Scientist: Which surface does this nanobody cover on its target, an endonuclease from the Parcubacteria group?

The target sequence is: MDSIYLLISETGDKTYIGFTNDIRERIKKHKDQHVKSTKYFGKFRCFIIENIDNIREARIREKYWKSCVGRKKLKYLFNHGPIV

The starting nanobody is: EVQLVESGGGLVQPGGSLRLSCAASGFTLDYYALAWFRQAPGKEREGVSGINTLLGDTYYADSVKGRFTISSDNAKNTVYLQMNSLRPEDTAVYYCARGWLTVNGPPLESDLNYWGKGTLVTVSS

Colleague: It covers a helix and the neighbouring strands and loops, where hydrophobic side chains lie among lysines and arginines. All structures here are predicted, and every verdict on binding is computed from them rather than measured. Numbering runs sequentially along each chain, without an antibody scheme.

Scientist: With the starting design as the incumbent, what does p.Asp57Trp/p.Leu101Arg do?

Colleague: That mutant is expected to be a far weaker binder. In the incumbent, CDR2's Asp57 forms a salt bridge with target Lys31, while CDR3's Leu101 rests against target Cys46 and pairs with its backbone. The mutant has no reliable pose. Losing the acid or adding positive charge near a basic surface could each be responsible.

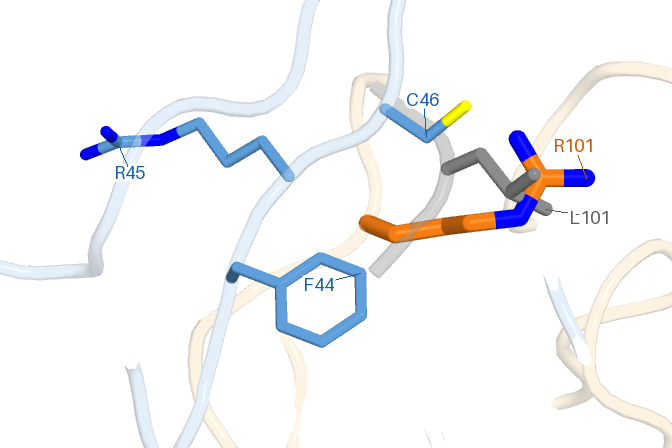
Binder p.Leu101Arg is overlaid on the earlier pose near target Phe44, Arg45 and Cys46, with the old side chain gray, the new orange and the target blue. Each close-up shows one of several predicted models, with close polar atoms joined by dashes; the text goes by what most predictions agree on, which may be fewer bonds.

Scientist: How about p.Leu55Ile/p.Leu101Phe?

Colleague: A much weaker binder is expected. Leu55 in CDR2 lies against the target helix at Arg24, Lys28 and Lys31. Both replacements stay hydrophobic, yet the mutant cannot be placed confidently, which suggests that shape matters there, beside target Cys46, or both.

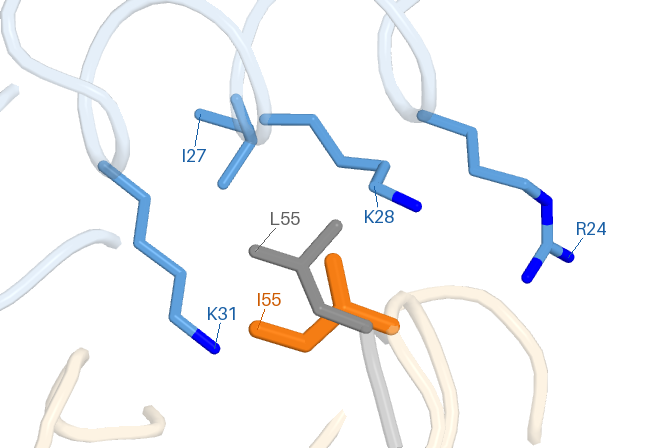
Binder p.Leu55Ile is shown with target Arg24, Ile27, Lys28 and Lys31.

Scientist: And p.Val103Asp/p.Pro106Lys, in CDR3?

Colleague: This is expected to bind far more weakly. Binder Val103 contacts target Lys31 and Phe44, pairing backbones with the latter, and the backbone of binder Pro106 hydrogen-bonds to target Lys43. The new contacts are uncertain. Aspartate may be costly to bury, and lysine may loosen the loop or repel target Lys43.

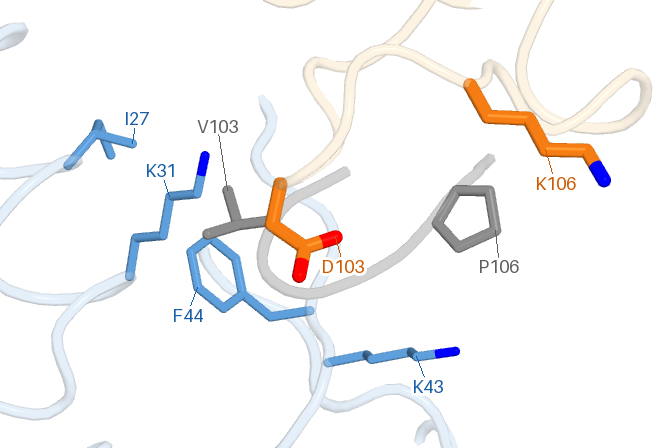
Binder p.Val103Asp/p.Pro106Lys appears with target Ile27, Lys31, Lys43 and Phe44.

Scientist: What comes of p.Tyr31Val/p.Asp57Asn?

Colleague: The expectation is a far weaker binder, with no dependable pose. Tyr31 in CDR1 sits on target Ile23 and Ile48, which valine may be too short to reach. Asparagine lacks the charge that pairs with target Lys31. The two effects cannot be separated here.

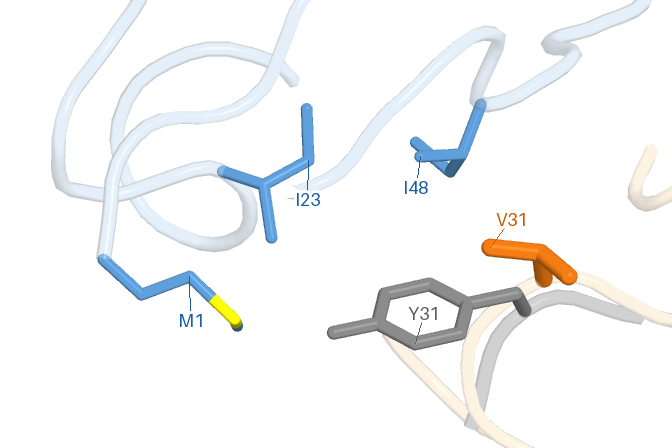
Binder p.Tyr31Val is overlaid on the earlier pose near target Ile23 and Ile48.

Scientist: What about p.Asp57Gly alone?

Colleague: It too is expected to be a much weaker binder. Glycine removes the side chain that bridges to target Lys31, and no convincing complex emerges. Tryptophan, asparagine and glycine all lack the acid, so a need for that charge is a reasonable inference.

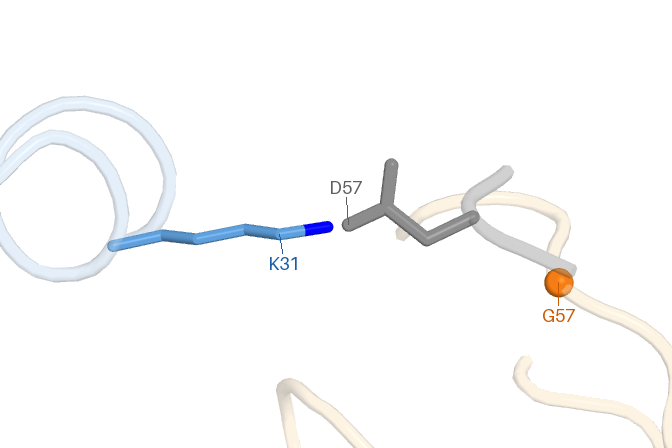
Binder p.Asp57Gly is drawn beside target Lys31.

Scientist: How does p.Tyr32Ala fare?

Colleague: Expected binding is about the same, so the incumbent stays. Neither tyrosine nor alanine at this CDR1 position touches the target consistently, which probably explains why the ring is dispensable.

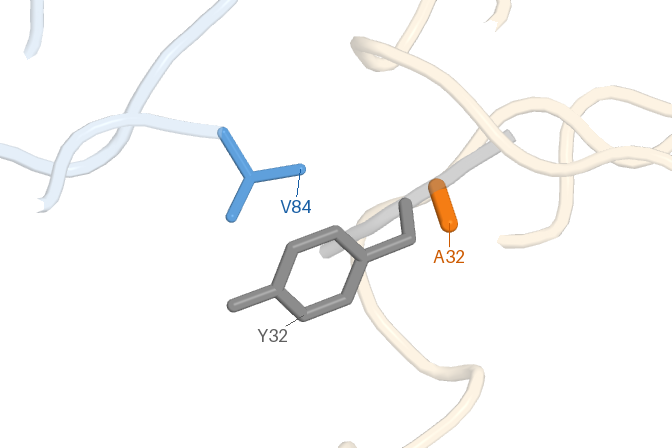
Binder p.Tyr32Ala is shown with target Val84.

Scientist: And p.Thr102Val/p.Leu108Val?

Colleague: It is expected to be a comparable binder and is not kept. In CDR3, Val102 leans on target Lys43 as the similarly shaped threonine does. Binder Leu108 grazes target Glu10, Lys43 and Arg45, whereas valine grazes only Lys43. The salt bridge from binder Asp111 to target Arg45 also disappears, suggesting that it is not essential.

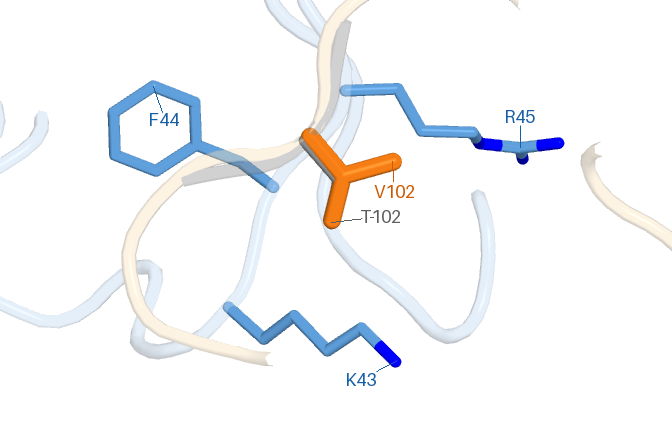
Binder p.Thr102Val appears with target Lys43, Phe44 and Arg45.

Scientist: What happens with p.Tyr32Trp/p.Pro106Tyr?

Colleague: That mutant is expected to be a weaker binder. Its Trp32 gains contact with target Pro82, and its Tyr106 keeps the backbone hydrogen bond to target Lys43, so the contacts do not explain the decline. Losing proline's restraint on the loop is one possibility.

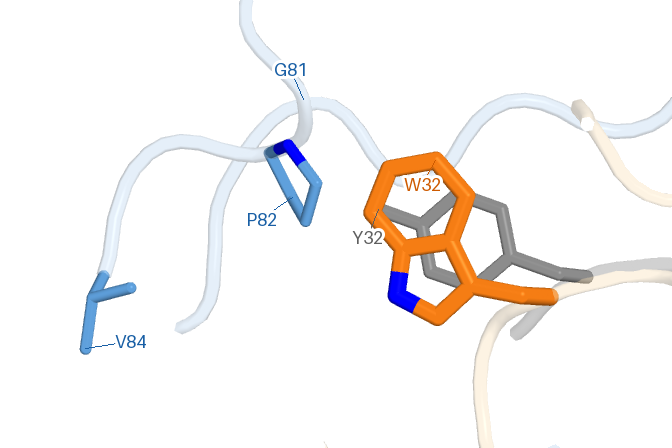
Binder p.Tyr32Trp is drawn with target Gly81, Pro82 and Val84.

Scientist: What about p.Tyr31Phe/p.Gly56Glu?

Colleague: A stronger binder is expected, and it becomes the incumbent. Binder Phe31 keeps target Ile23 and Ile48 and adds Cys46 and Phe47. Shedding the hydroxyl plausibly lets the ring settle into this hydrophobic patch. CDR2 position 56 makes no lasting contact before or after, but glutamate could complement the basic surface from a distance, so neither replacement gets sole credit.

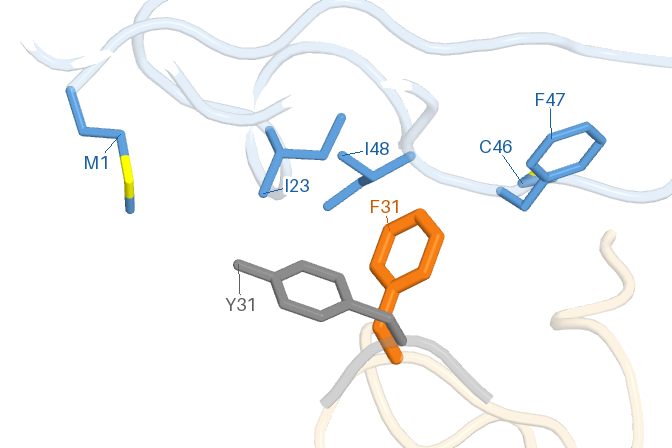
Binder p.Tyr31Phe is shown with target Ile23, Cys46, Phe47 and Ile48.

Scientist: On that background, what does p.Leu54Gln/p.Leu55Ile do?

Colleague: It is expected to be a far weaker binder. In CDR2, Leu54 nestles against target Arg24 and Ile27, and its backbone hydrogen-bonds to that arginine. The mutant's placement is unreliable. Polar glutamine and an isoleucine that branches nearer the backbone may cover the helix less well than two leucines.

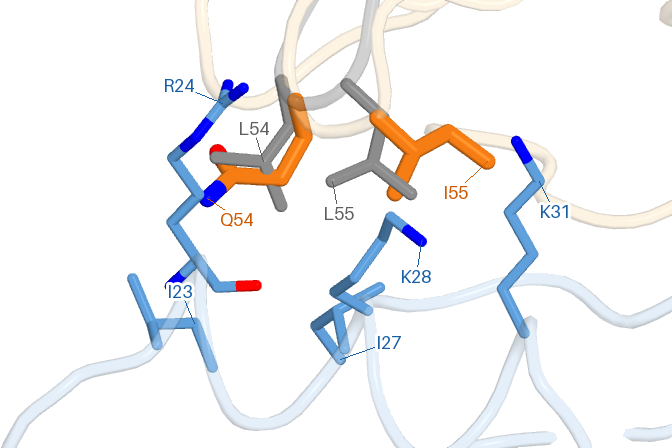
Binder p.Leu54Gln/p.Leu55Ile is overlaid on the earlier pose near target Arg24, Ile27, Lys28 and Lys31.

Scientist: And p.Leu54Asn/p.Asn104His?

Colleague: Much weaker binding is expected, again without a trustworthy pose. Asparagine at binder position 54 probably sacrifices hydrophobic contact with the helix. In CDR3, Asn104 hydrogen-bonds to the backbone of target Gly42, a geometry histidine may not reproduce. Either could account for the drop.

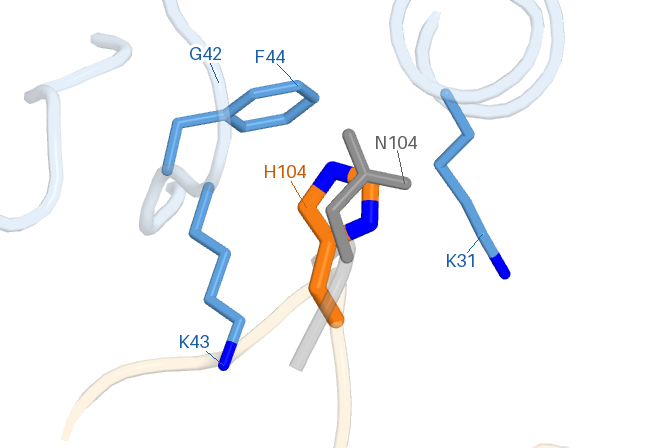
Binder p.Asn104His appears with target Lys31, Gly42, Lys43 and Phe44.

Scientist: How does p.Trp100Met fare?

Colleague: This mutant is expected to be a stronger binder and takes over as incumbent. Trp100 in CDR3 contacts target Ile8, Arg45, Phe47, Phe78, Ile83 and Val84. Methionine trades Ile8 for target Cys46 and keeps the rest. A flexible chain may fit this largely hydrophobic site more comfortably than a rigid ring system.

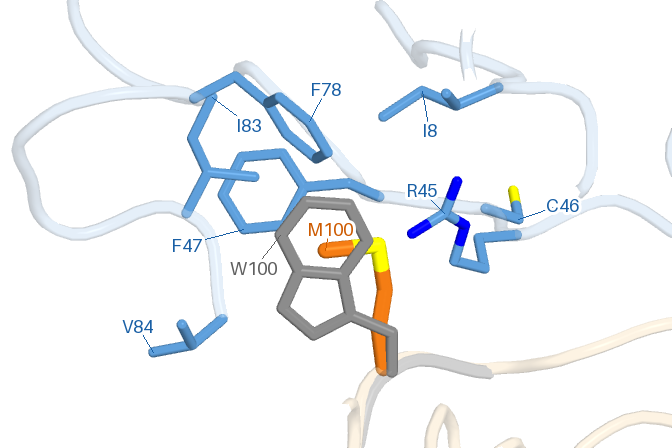
Binder p.Trp100Met is drawn among target Ile8, Arg45, Cys46, Phe47, Phe78, Ile83 and Val84.

Scientist: What comes of p.Asn104Ser/p.Gly105Asp?

Colleague: The expectation is a much weaker binder, whose contacts cannot be assigned. Serine may be too short to reach target Gly42. Binder Gly105 only brushes target Lys43, but it may allow a backbone turn that aspartate resists.

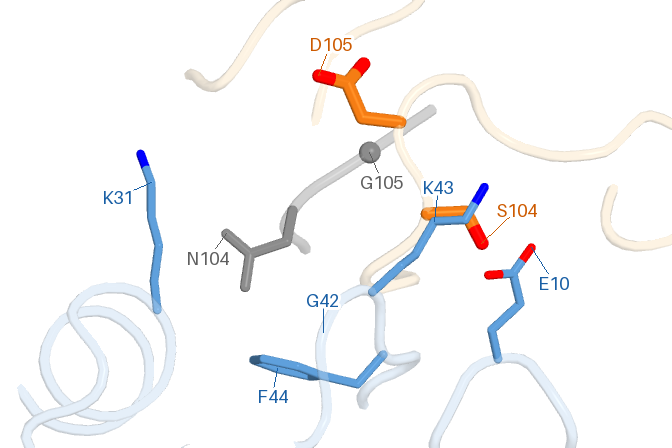
Binder p.Asn104Ser/p.Gly105Asp is overlaid on the earlier pose near target Gly42, Lys43 and Phe44.

Scientist: And p.Leu55Ile/p.Thr102Ile?

Colleague: It is expected to bind far more weakly, with no settled pose. The replacements affect residues lying against the target helix and target Lys43, respectively. Each mutant carrying binder Ile55 fares badly, which casts suspicion on it, although it never appears alone.

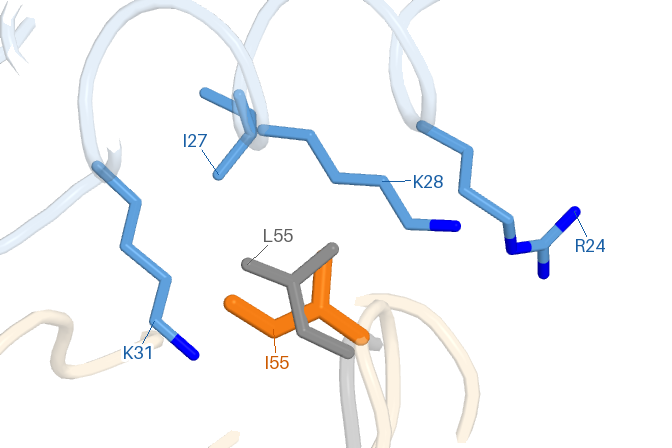
Binder p.Leu55Ile is drawn beside target Arg24, Ile27, Lys28 and Lys31.

Scientist: What about p.Leu108Ser/p.Asp111Trp?

Colleague: That is expected to be a stronger binder, and both replacements are carried forward. In CDR3, Trp111 gives up the salt bridge to target Arg45 and instead lies across target Glu10, Lys43 and Arg45, whose long side chains can support a broad ring. Binder Met100 also regains target Ile8. Binder Ser108 skims target Lys43 but no longer Glu10. It may make room for tryptophan, though their contributions are not isolated.

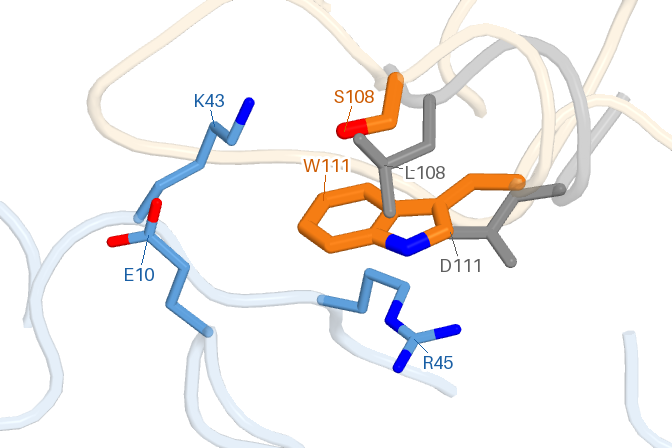
Binder p.Leu108Ser/p.Asp111Trp appears with target Glu10, Lys43 and Arg45.

Scientist: What does p.Pro106Glu do?

Colleague: A far weaker binder is expected. An acid near target Lys43 might look attractive, but the existing hydrogen bond uses the binder's backbone, and the mutant has no credible pose. Together with the lysine and tyrosine mutants, this suggests that proline holds the loop in a useful shape.

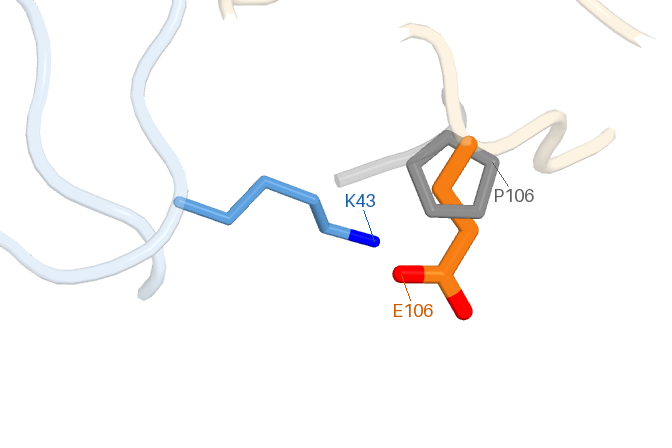
Binder p.Pro106Glu is overlaid on the earlier pose beside target Lys43.

Scientist: How about p.Leu101Thr/p.Thr102Val?

Colleague: It is expected to be a much weaker binder, and its position on the target is unresolved. Binder Val102 is tolerated against target Lys43 in an earlier mutant, so Thr101 is the likelier cause. Being smaller and polar, it may cover target Cys46 less well than leucine.

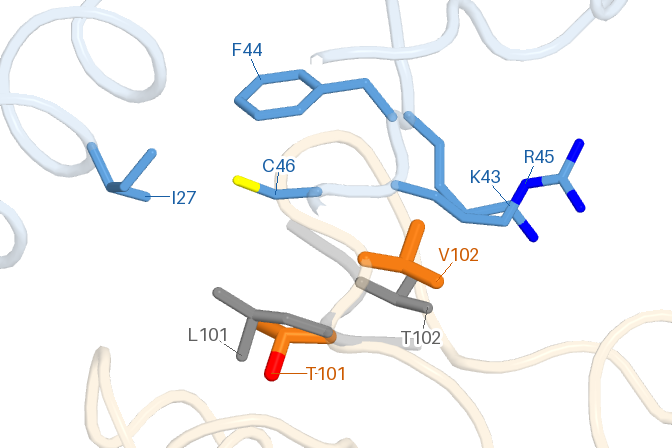
Binder p.Leu101Thr/p.Thr102Val is overlaid on the earlier pose near target Lys43, Phe44, Arg45 and Cys46.

Scientist: Which design comes out best overall?

Colleague: The one carrying p.Tyr31Phe/p.Gly56Glu/p.Trp100Met/p.Leu108Ser/p.Asp111Trp. It is expected to be a far stronger binder than the start, and its interface is modelled with confidence.

Its sequence is: EVQLVESGGGLVQPGGSLRLSCAASGFTLDFYALAWFRQAPGKEREGVSGINTLLEDTYYADSVKGRFTISSDNAKNTVYLQMNSLRPEDTAVYYCARGMLTVNGPPSESWLNYWGKGTLVTVSS

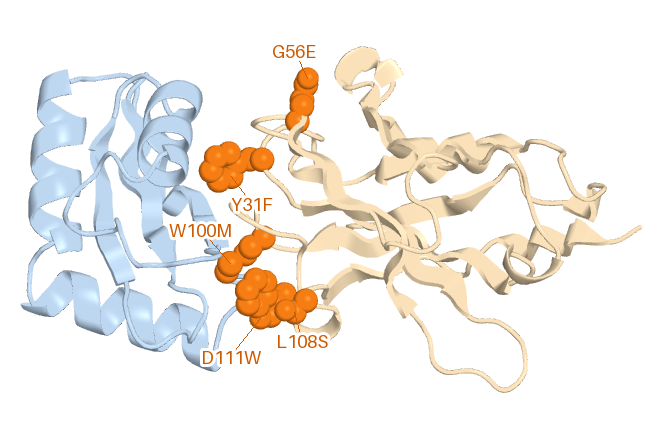
The final complex shows the target in pale blue and the binder in pale orange, with side chains that differ from the start as orange spheres.

Scientist: So what does this target want from a binder?

Colleague: The predictions favor hydrophobic side chains that fit closely: binder Phe31 against target Ile23, Phe47 and Ile48, and flexible Met100 against target Ile8, Phe47 and Phe78. Along the target helix, they favor binder Leu54 and Leu55, with acidic Asp57 facing target Lys31.

In CDR3, they favor nonpolar Leu101 and Val103 pairing backbones with target Cys46 and Phe44, while binder Asn104, Gly105 and Pro106 stay intact. An aromatic at binder position 111, accompanied by a small Ser108, is preferred over the salt bridge to target Arg45. Binder positions 32 and 102 appear to allow some variation.

The predictions argue most directly against removing the binder's Asp57 or Pro106. Less certainly, because the evidence comes from paired replacements, they discourage making its hydrophobic contact residues polar or charged, or assuming that isoleucine can stand in for leucine.